# Substitutions in a minibinder against ribosomal protein bL25

The target is the bacterial large ribosomal subunit protein bL25.

Target sequence: MQKVDLKAECRQANGKGAARKLRATGTIPGVLYGGDRDPLPIALNRRDLALIMQGHEGHHLLVQLSVEGANPETTLAFLQDLAVNPVSQMLDHADFRRVDPDKPIRTTVPVHVHGQPAGVRLGGVHQHVLREVEIEATPISLPERIDVDISNLGIGDSLHVSDLLKEGIPYTILTPGDRVISSVHVPRQVAEPAPGEAPAEGAAAPAAQAEENKSS

Starting binder sequence: SEERRERIFERMDRRVERLRRIFRRGRRRIARSGLSPERKSRLRERLEEAIDRRMRAVFREVRAALNQ

A model of the two together, with the target as the first chain:
Amino acid sequence: MQKVDLKAECRQANGKGAARKLRATGTIPGVLYGGDRDPLPIALNRRDLALIMQGHEGHHLLVQLSVEGANPETTLAFLQDLAVNPVSQMLDHADFRRVDPDKPIRTTVPVHVHGQPAGVRLGGVHQHVLREVEIEATPISLPERIDVDISNLGIGDSLHVSDLLKEGIPYTILTPGDRVISSVHVPRQVAEPAPGEAPAEGAAAPAAQAEENKSS
Amino acid sequence: SEERRERIFERMDRRVERLRRIFRRGRRRIARSGLSPERKSRLRERLEEAIDRRMRAVFREVRAALNQ
Repeated sequence: MQKVDLKAECRQANGKGAARKLRATGTIPGVLYGGDRDPLPIALNRRDLALIMQGHEGHHLLVQLSVEGANPETTLAFLQDLAVNPVSQMLDHADFRRVDPDKPIRTTVPVHVHGQPAGVRLGGVHQHVLREVEIEATPISLPERIDVDISNLGIGDSLHVSDLLKEGIPYTILTPGDRVISSVHVPRQVAEPAPGEAPAEGAAAPAAQAEENKSS
Repeated sequence: SEERRERIFERMDRRVERLRRIFRRGRRRIARSGLSPERKSRLRERLEEAIDRRMRAVFREVRAALNQ
């Protein structure tokens, strides 16, 4: 995983309305914690963090965090948690965990599939069931995502988490190997039974009630 | 709702400050002990892990409260 540079500064973590005052100036509060050092309240530029987030999916960023006023000023940290205001879509709070580059951490990473499954060309429907997996890796070995080629999936085939296991990968996959990542299904048959033939009665599907209420 | 979110963040800051004080006291107590350097190192690691767990719990609870 590549490191990204990010600047911050020390802040006071007290006072009524202090966090609201920070956000009014385009900065957001955060905490830098972990390791054998004090938890440290910090302030970050909201736009700087948003730009970094654009380049990375999810919230799993390894940053070289430079904190003005801290000793040491620079530390390696993992973006552990991020709070977003659901109305304004602005970042509200960010938490960074100091990491030891040699100690494994547990986190989830996205699974990206590539290629068009062979079964889709034959009329099948692809379903991407599991979009992320949990792994354990050192911060340096942590991948940004796991890429997998699904071009060889035919109708009725599934790709499982166990299919991601290869010799020499620098991480351990914790998600159970029998979980399905992607599958290709036959399309649901259009129910147009020929007169005089007894179609297989499906399970009582709930009547798709058209909640169409038109009164004059 | 902005006042509710502000109170959630204020509560978070108080909890973080409390954990910071607990961490400082724990480090001082270990440093002042008459224990061997190996035992001091193990106790520091356990203190780090305990504080880390509590910090993560604080942030998870804040996120849950913001989503209500």

All structures and binding effects here are computed predictions, not measurements.

## Design 1

The starting binder is the reference. What does D13K do in its first helix?

Prediction: The modelled interface deteriorates. The substitution reverses a charge, but neither version has a reliable placement on the target, so contacts offer no explanation.

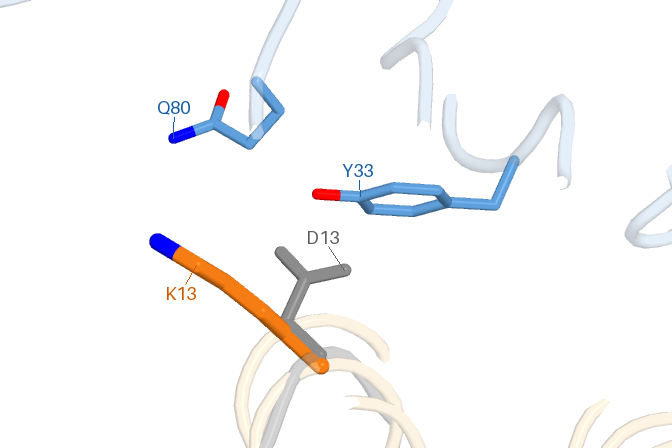
D13K near target Y33 and Q80, with the old binder laid onto the new pose, the old side chain gray, the new one orange and target residues blue. Here and below, any dashes link polar atoms that lie close in one sampled model; the text counts only contacts that most of the models share.

## Design 2

How does the reference respond to F23A+R63I, one substitution in each helix?

Prediction: Its modelled interface gets worse. An aromatic ring and a positive charge go together, and the pose remains uncertain, so neither can be singled out.

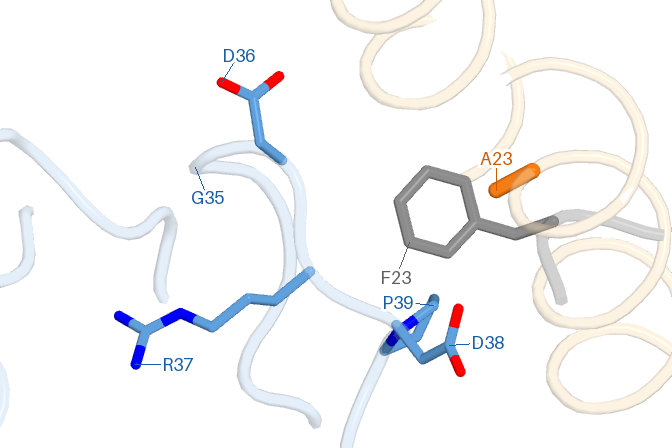
F23A with target residues G35 through P39.

## Design 3

What follows from L66M, near the end of the second helix?

Prediction: The modelled interface is essentially unchanged. One hydrophobic side chain replaces another without settling the pose, and the reference stays.

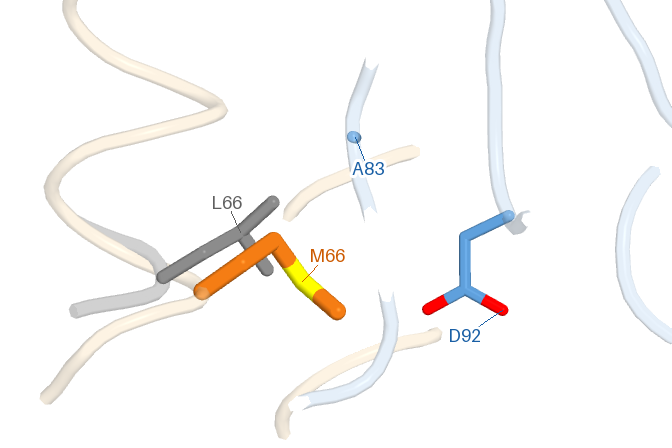
L66M with target A83 and D92.

## Design 4

What happens with E6H, early in the first helix?

Prediction: The modelled interface deteriorates. A mostly neutral ring replaces an acid, but there are no dependable contacts to compare.

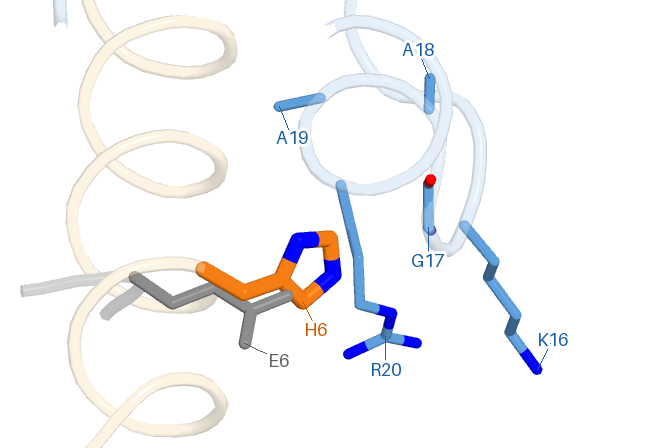
E6H with target residues K16 through R20.

## Design 5

How does D13W fare?

Prediction: The modelled interface suffers. Like lysine, bulky tryptophan at binder position 13 leaves the placement unresolved, and the cause of the decline is unclear.

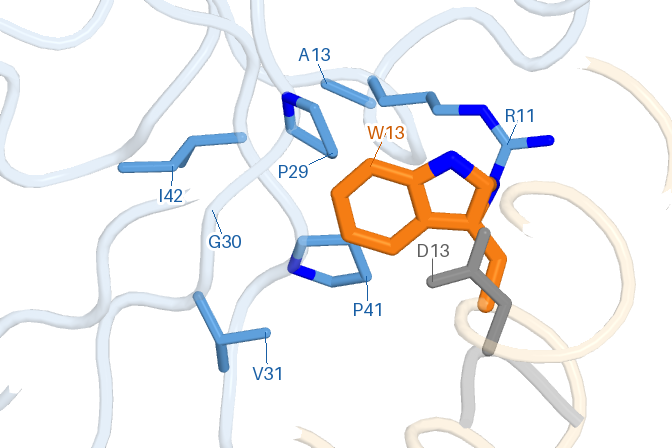
D13W with target residues including R11, A13, P29 and V31.

## Design 6

What is the effect of R20K, in the first helix?

Prediction: The modelled interface improves. The binder now takes a defined pose, with its K20 against D38 and P39 in a target loop. Lysine keeps the positive charge, which suits an acidic neighbor, and its slimmer tip may fit more easily than arginine's, though the contacts cannot establish this. R20K is carried forward in the new reference.

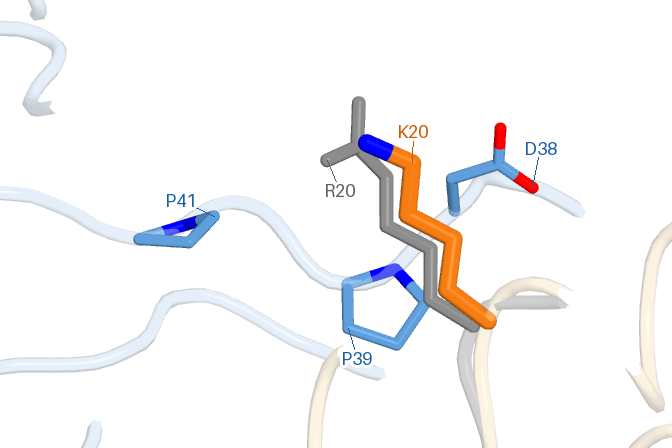
R20K with target D38, P39 and P41.

## Design 7

What does D13V do to this reference?

Prediction: The modelled interface deteriorates sharply. In the reference, binder D13 forms a salt bridge with target R11 and rests against target A13. Valine cannot pair with arginine, which may be why the pose becomes uncertain.

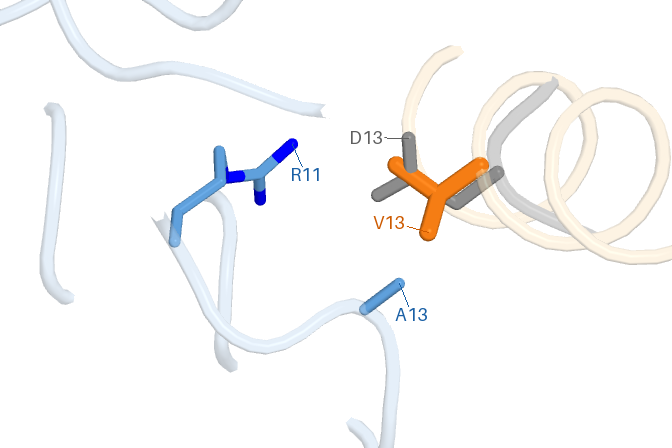
D13V with target R11 and A13.

## Design 8

What comes of F9M+K20S, both in the first helix?

Prediction: The result is a poorer modelled interface. Binder F9 lies against target P29, D92 and H93, and binder K20 against target D38 and P39. Methionine lacks the flat ring, while serine lacks lysine's reach and charge. Either substitution could account for the loss of a defined pose.

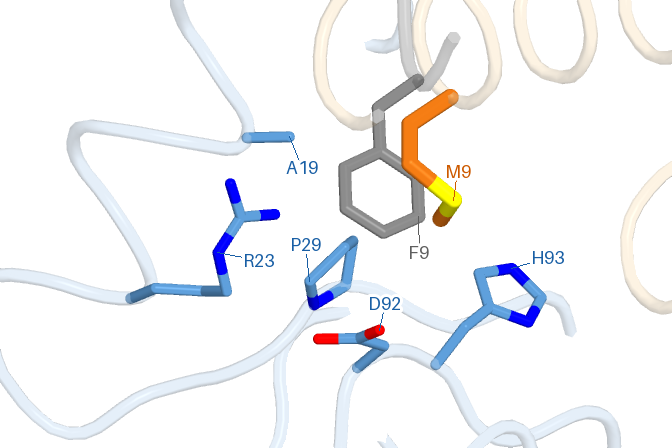
F9M with target A19, R23, P29, D92 and H93.

## Design 9

How does the reference respond to D13G?

Prediction: The modelled interface deteriorates, and the placement is no longer dependable. Glycine has no side chain to offer target R11 or A13, and it also tends to loosen helices.

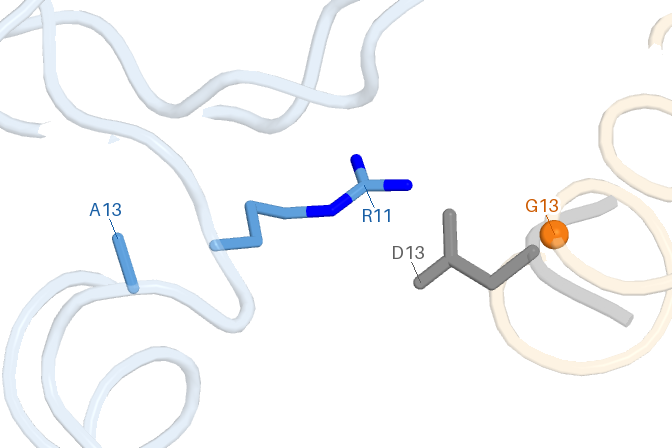
D13G with target R11 and A13.

## Design 10

What happens when F23Y adds a hydroxyl to the ring?

Prediction: The modelled interface worsens greatly. Binder F23 lies along the target loop at D36, R37 and D38, whereas the tyrosine design finds no clear pose. The hydroxyl may lack room or a hydrogen-bond partner there, but the contacts do not say.

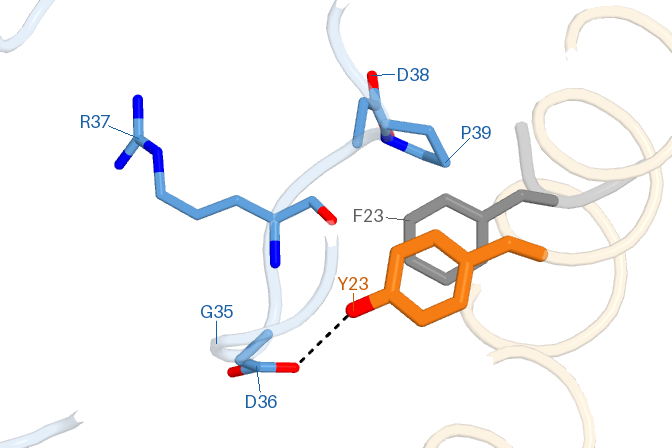
F23Y with target residues G35 through P39.

## Design 11

What is the effect of D13E?

Prediction: A large deterioration of the modelled interface follows. Glutamate keeps the negative charge and adds only one methylene, yet the pose is unresolved. The pairing of binder D13 with target R11 seems to depend on length as well as charge.

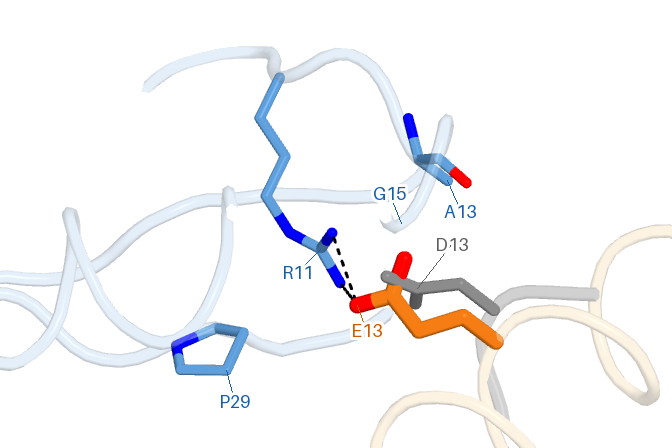
D13E with target R11, A13, G15 and P29.

## Design 12

How does E48Q+M55F, in the second helix, compare with the reference?

Prediction: The modelled interface deteriorates. Binder E48 touches target G35 and D36, and binder M55 meets target Y33 and P39. Glutamine should relieve repulsion from D36, while phenylalanine puts a rigid ring in place of a flexible chain. The pose becomes doubtful, and the two effects cannot be separated.

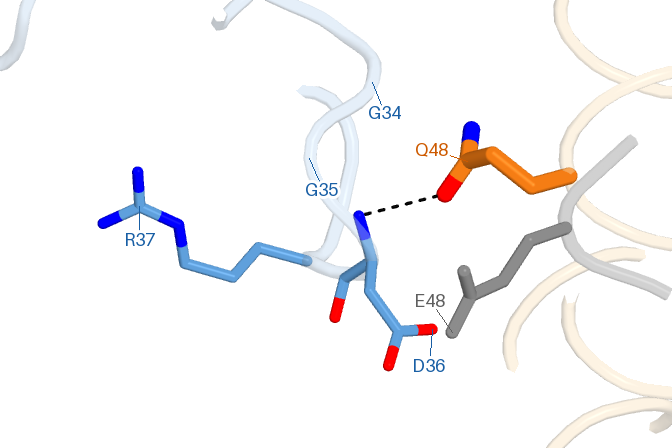
E48Q with target residues G34 through R37.

## Design 13

What does M55W do alone?

Prediction: The modelled interface deteriorates markedly, with no trustworthy pose. The space beside target Y33 and P39 may accommodate a pliable methionine but not a large ring. That would also fit the previous design, although phenylalanine is not tested alone.

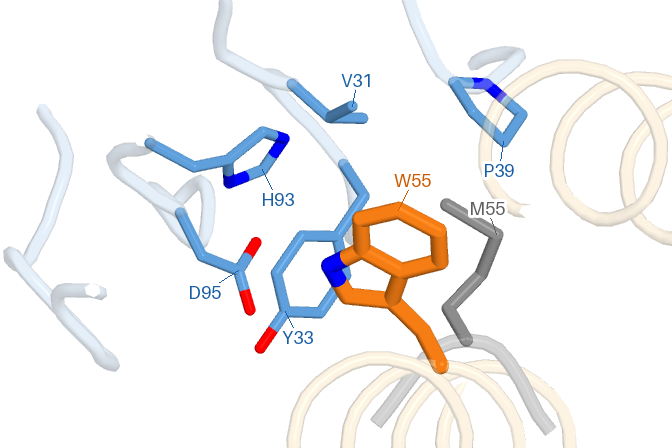
M55W with target V31, Y33, P39, H93 and D95.

## Design 14

What follows from D13A?

Prediction: The modelled interface is much worse. Alanine favors helices but cannot form the salt bridge to target R11, and the placement again turns uncertain. Losing that pairing is therefore a likelier common cause at this position than helix disruption.

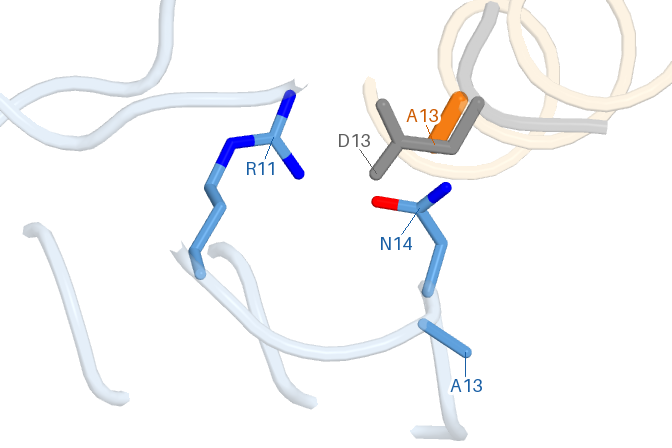
D13A with target R11, A13 and N14.

## Design 15

What happens with L19V+F59L, which shortens a hydrophobic side chain in each helix?

Prediction: The modelled interface improves substantially. Binder L19 has no consistent target contact, and V19 only grazes target P39. Binder L59 keeps the contacts of F59 with target V31, Y33 and D95 but gives up H93. Elsewhere, binder M12 takes over from binder V16 against target V31, and binder R27 loses its salt bridge to target D36.

Smaller side chains may let the helices settle more closely onto the target's strands, though neither substitution can be credited alone. Both are carried forward in the new reference.

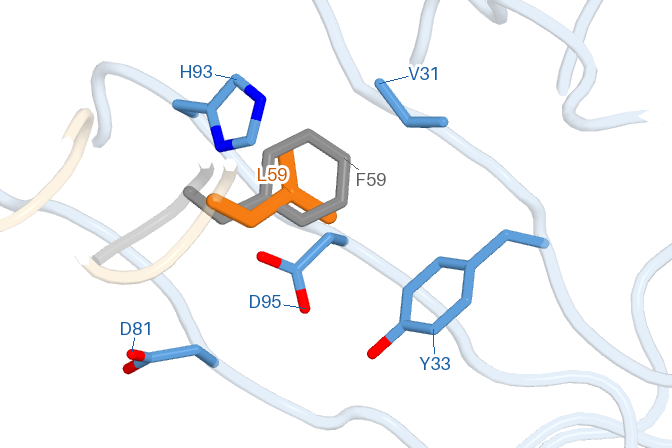
F59L with target V31, Y33, D81, H93 and D95.

## Design 16

How does the reference respond to K20L+F23L?

Prediction: Its modelled interface deteriorates steeply, and the pose is no longer clear. Binder K20 and F23 together cover the target loop from D36 to P39. Two leucines offer this acidic stretch neither a positive charge nor a flat ring, and either loss might be responsible.

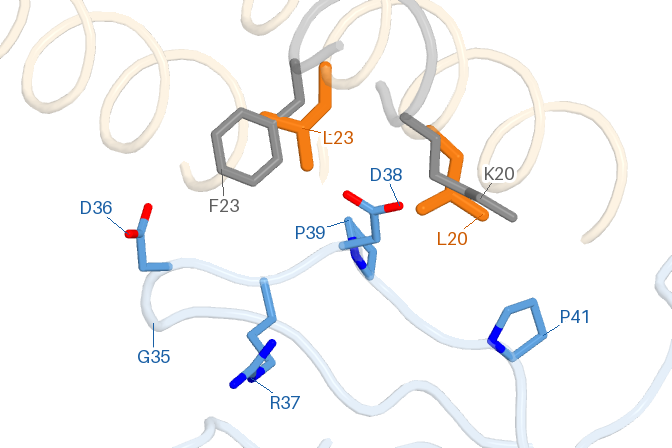
K20L+F23L with target residues G35 through P39, and P41.

## Design 17

What is the effect of R5L, near the start of the first helix?

Prediction: The modelled interface improves. Binder R5 forms a salt bridge with target D92, whereas L5 rests against R23 on a target helix. Leucine may suit the hydrocarbon stem of that arginine, and an exposed salt bridge can be worth little because water competes for both partners. R5L is kept.

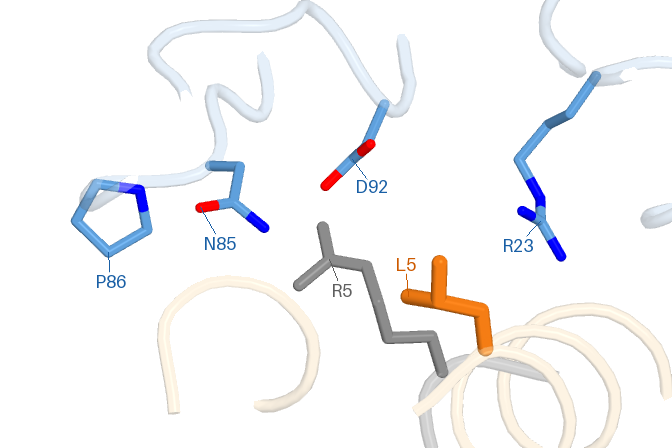
R5L with target R23, N85, P86 and D92.

## The resulting binder

The best design overall carries R5L+L19V+R20K+F59L. Its modelled interface is far better than that of the start, and its pose is predicted with confidence.

Final binder sequence: SEERLERIFERMDRRVERVKRIFRRGRRRIARSGLSPERKSRLRERLEEAIDRRMRAVLREVRAALNQ

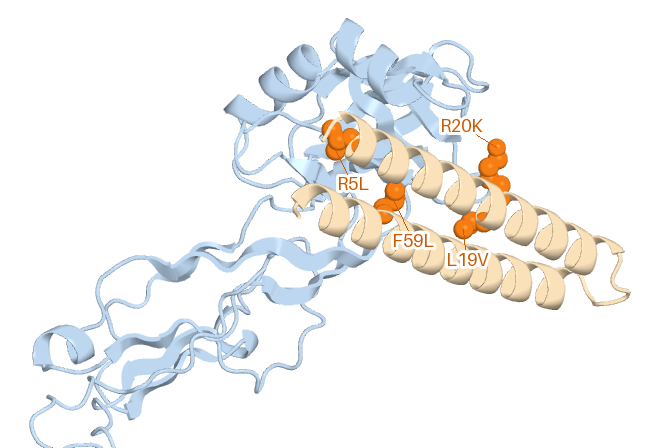
The whole final complex, with the target pale blue, the binder pale orange and side chains that differ from the start as orange spheres.

## What this target wants from a binder

The predictions favor a hydrophobic center from both helices. Binder F9 meets target A19, P29 and H93, and binder M12 meets V31 and H93. Binder M55 and L59 flank target Y33, while binder L5 adds a nonpolar contact with target R23. Flexible methionine is favored at 55, and leucine at 59 is favored as a pair with valine at 19.

Around that center, they favor aspartate at binder position 13, facing target R11. Along the target's D36 to P39 loop, they favor lysine at 20 and phenylalanine at 23.

Other modelled contacts complete the rim, though their individual worth is not established. Binder R24 and R27 form salt bridges with target D38, binder E2 with target R23, binder D52 with target R97, and binder R63 with target D81. Binder E6 hydrogen-bonds to the backbone of target G17. Like charges remain close where binder E48 meets target D36 and binder R56 approaches target R97.

The predictions argue against every tested replacement of binder D13, even glutamate, and against tyrosine at 23, tryptophan at 55, and leucines at 20 and 23 together. At these positions, side-chain size and shape appear to matter as much as chemical class.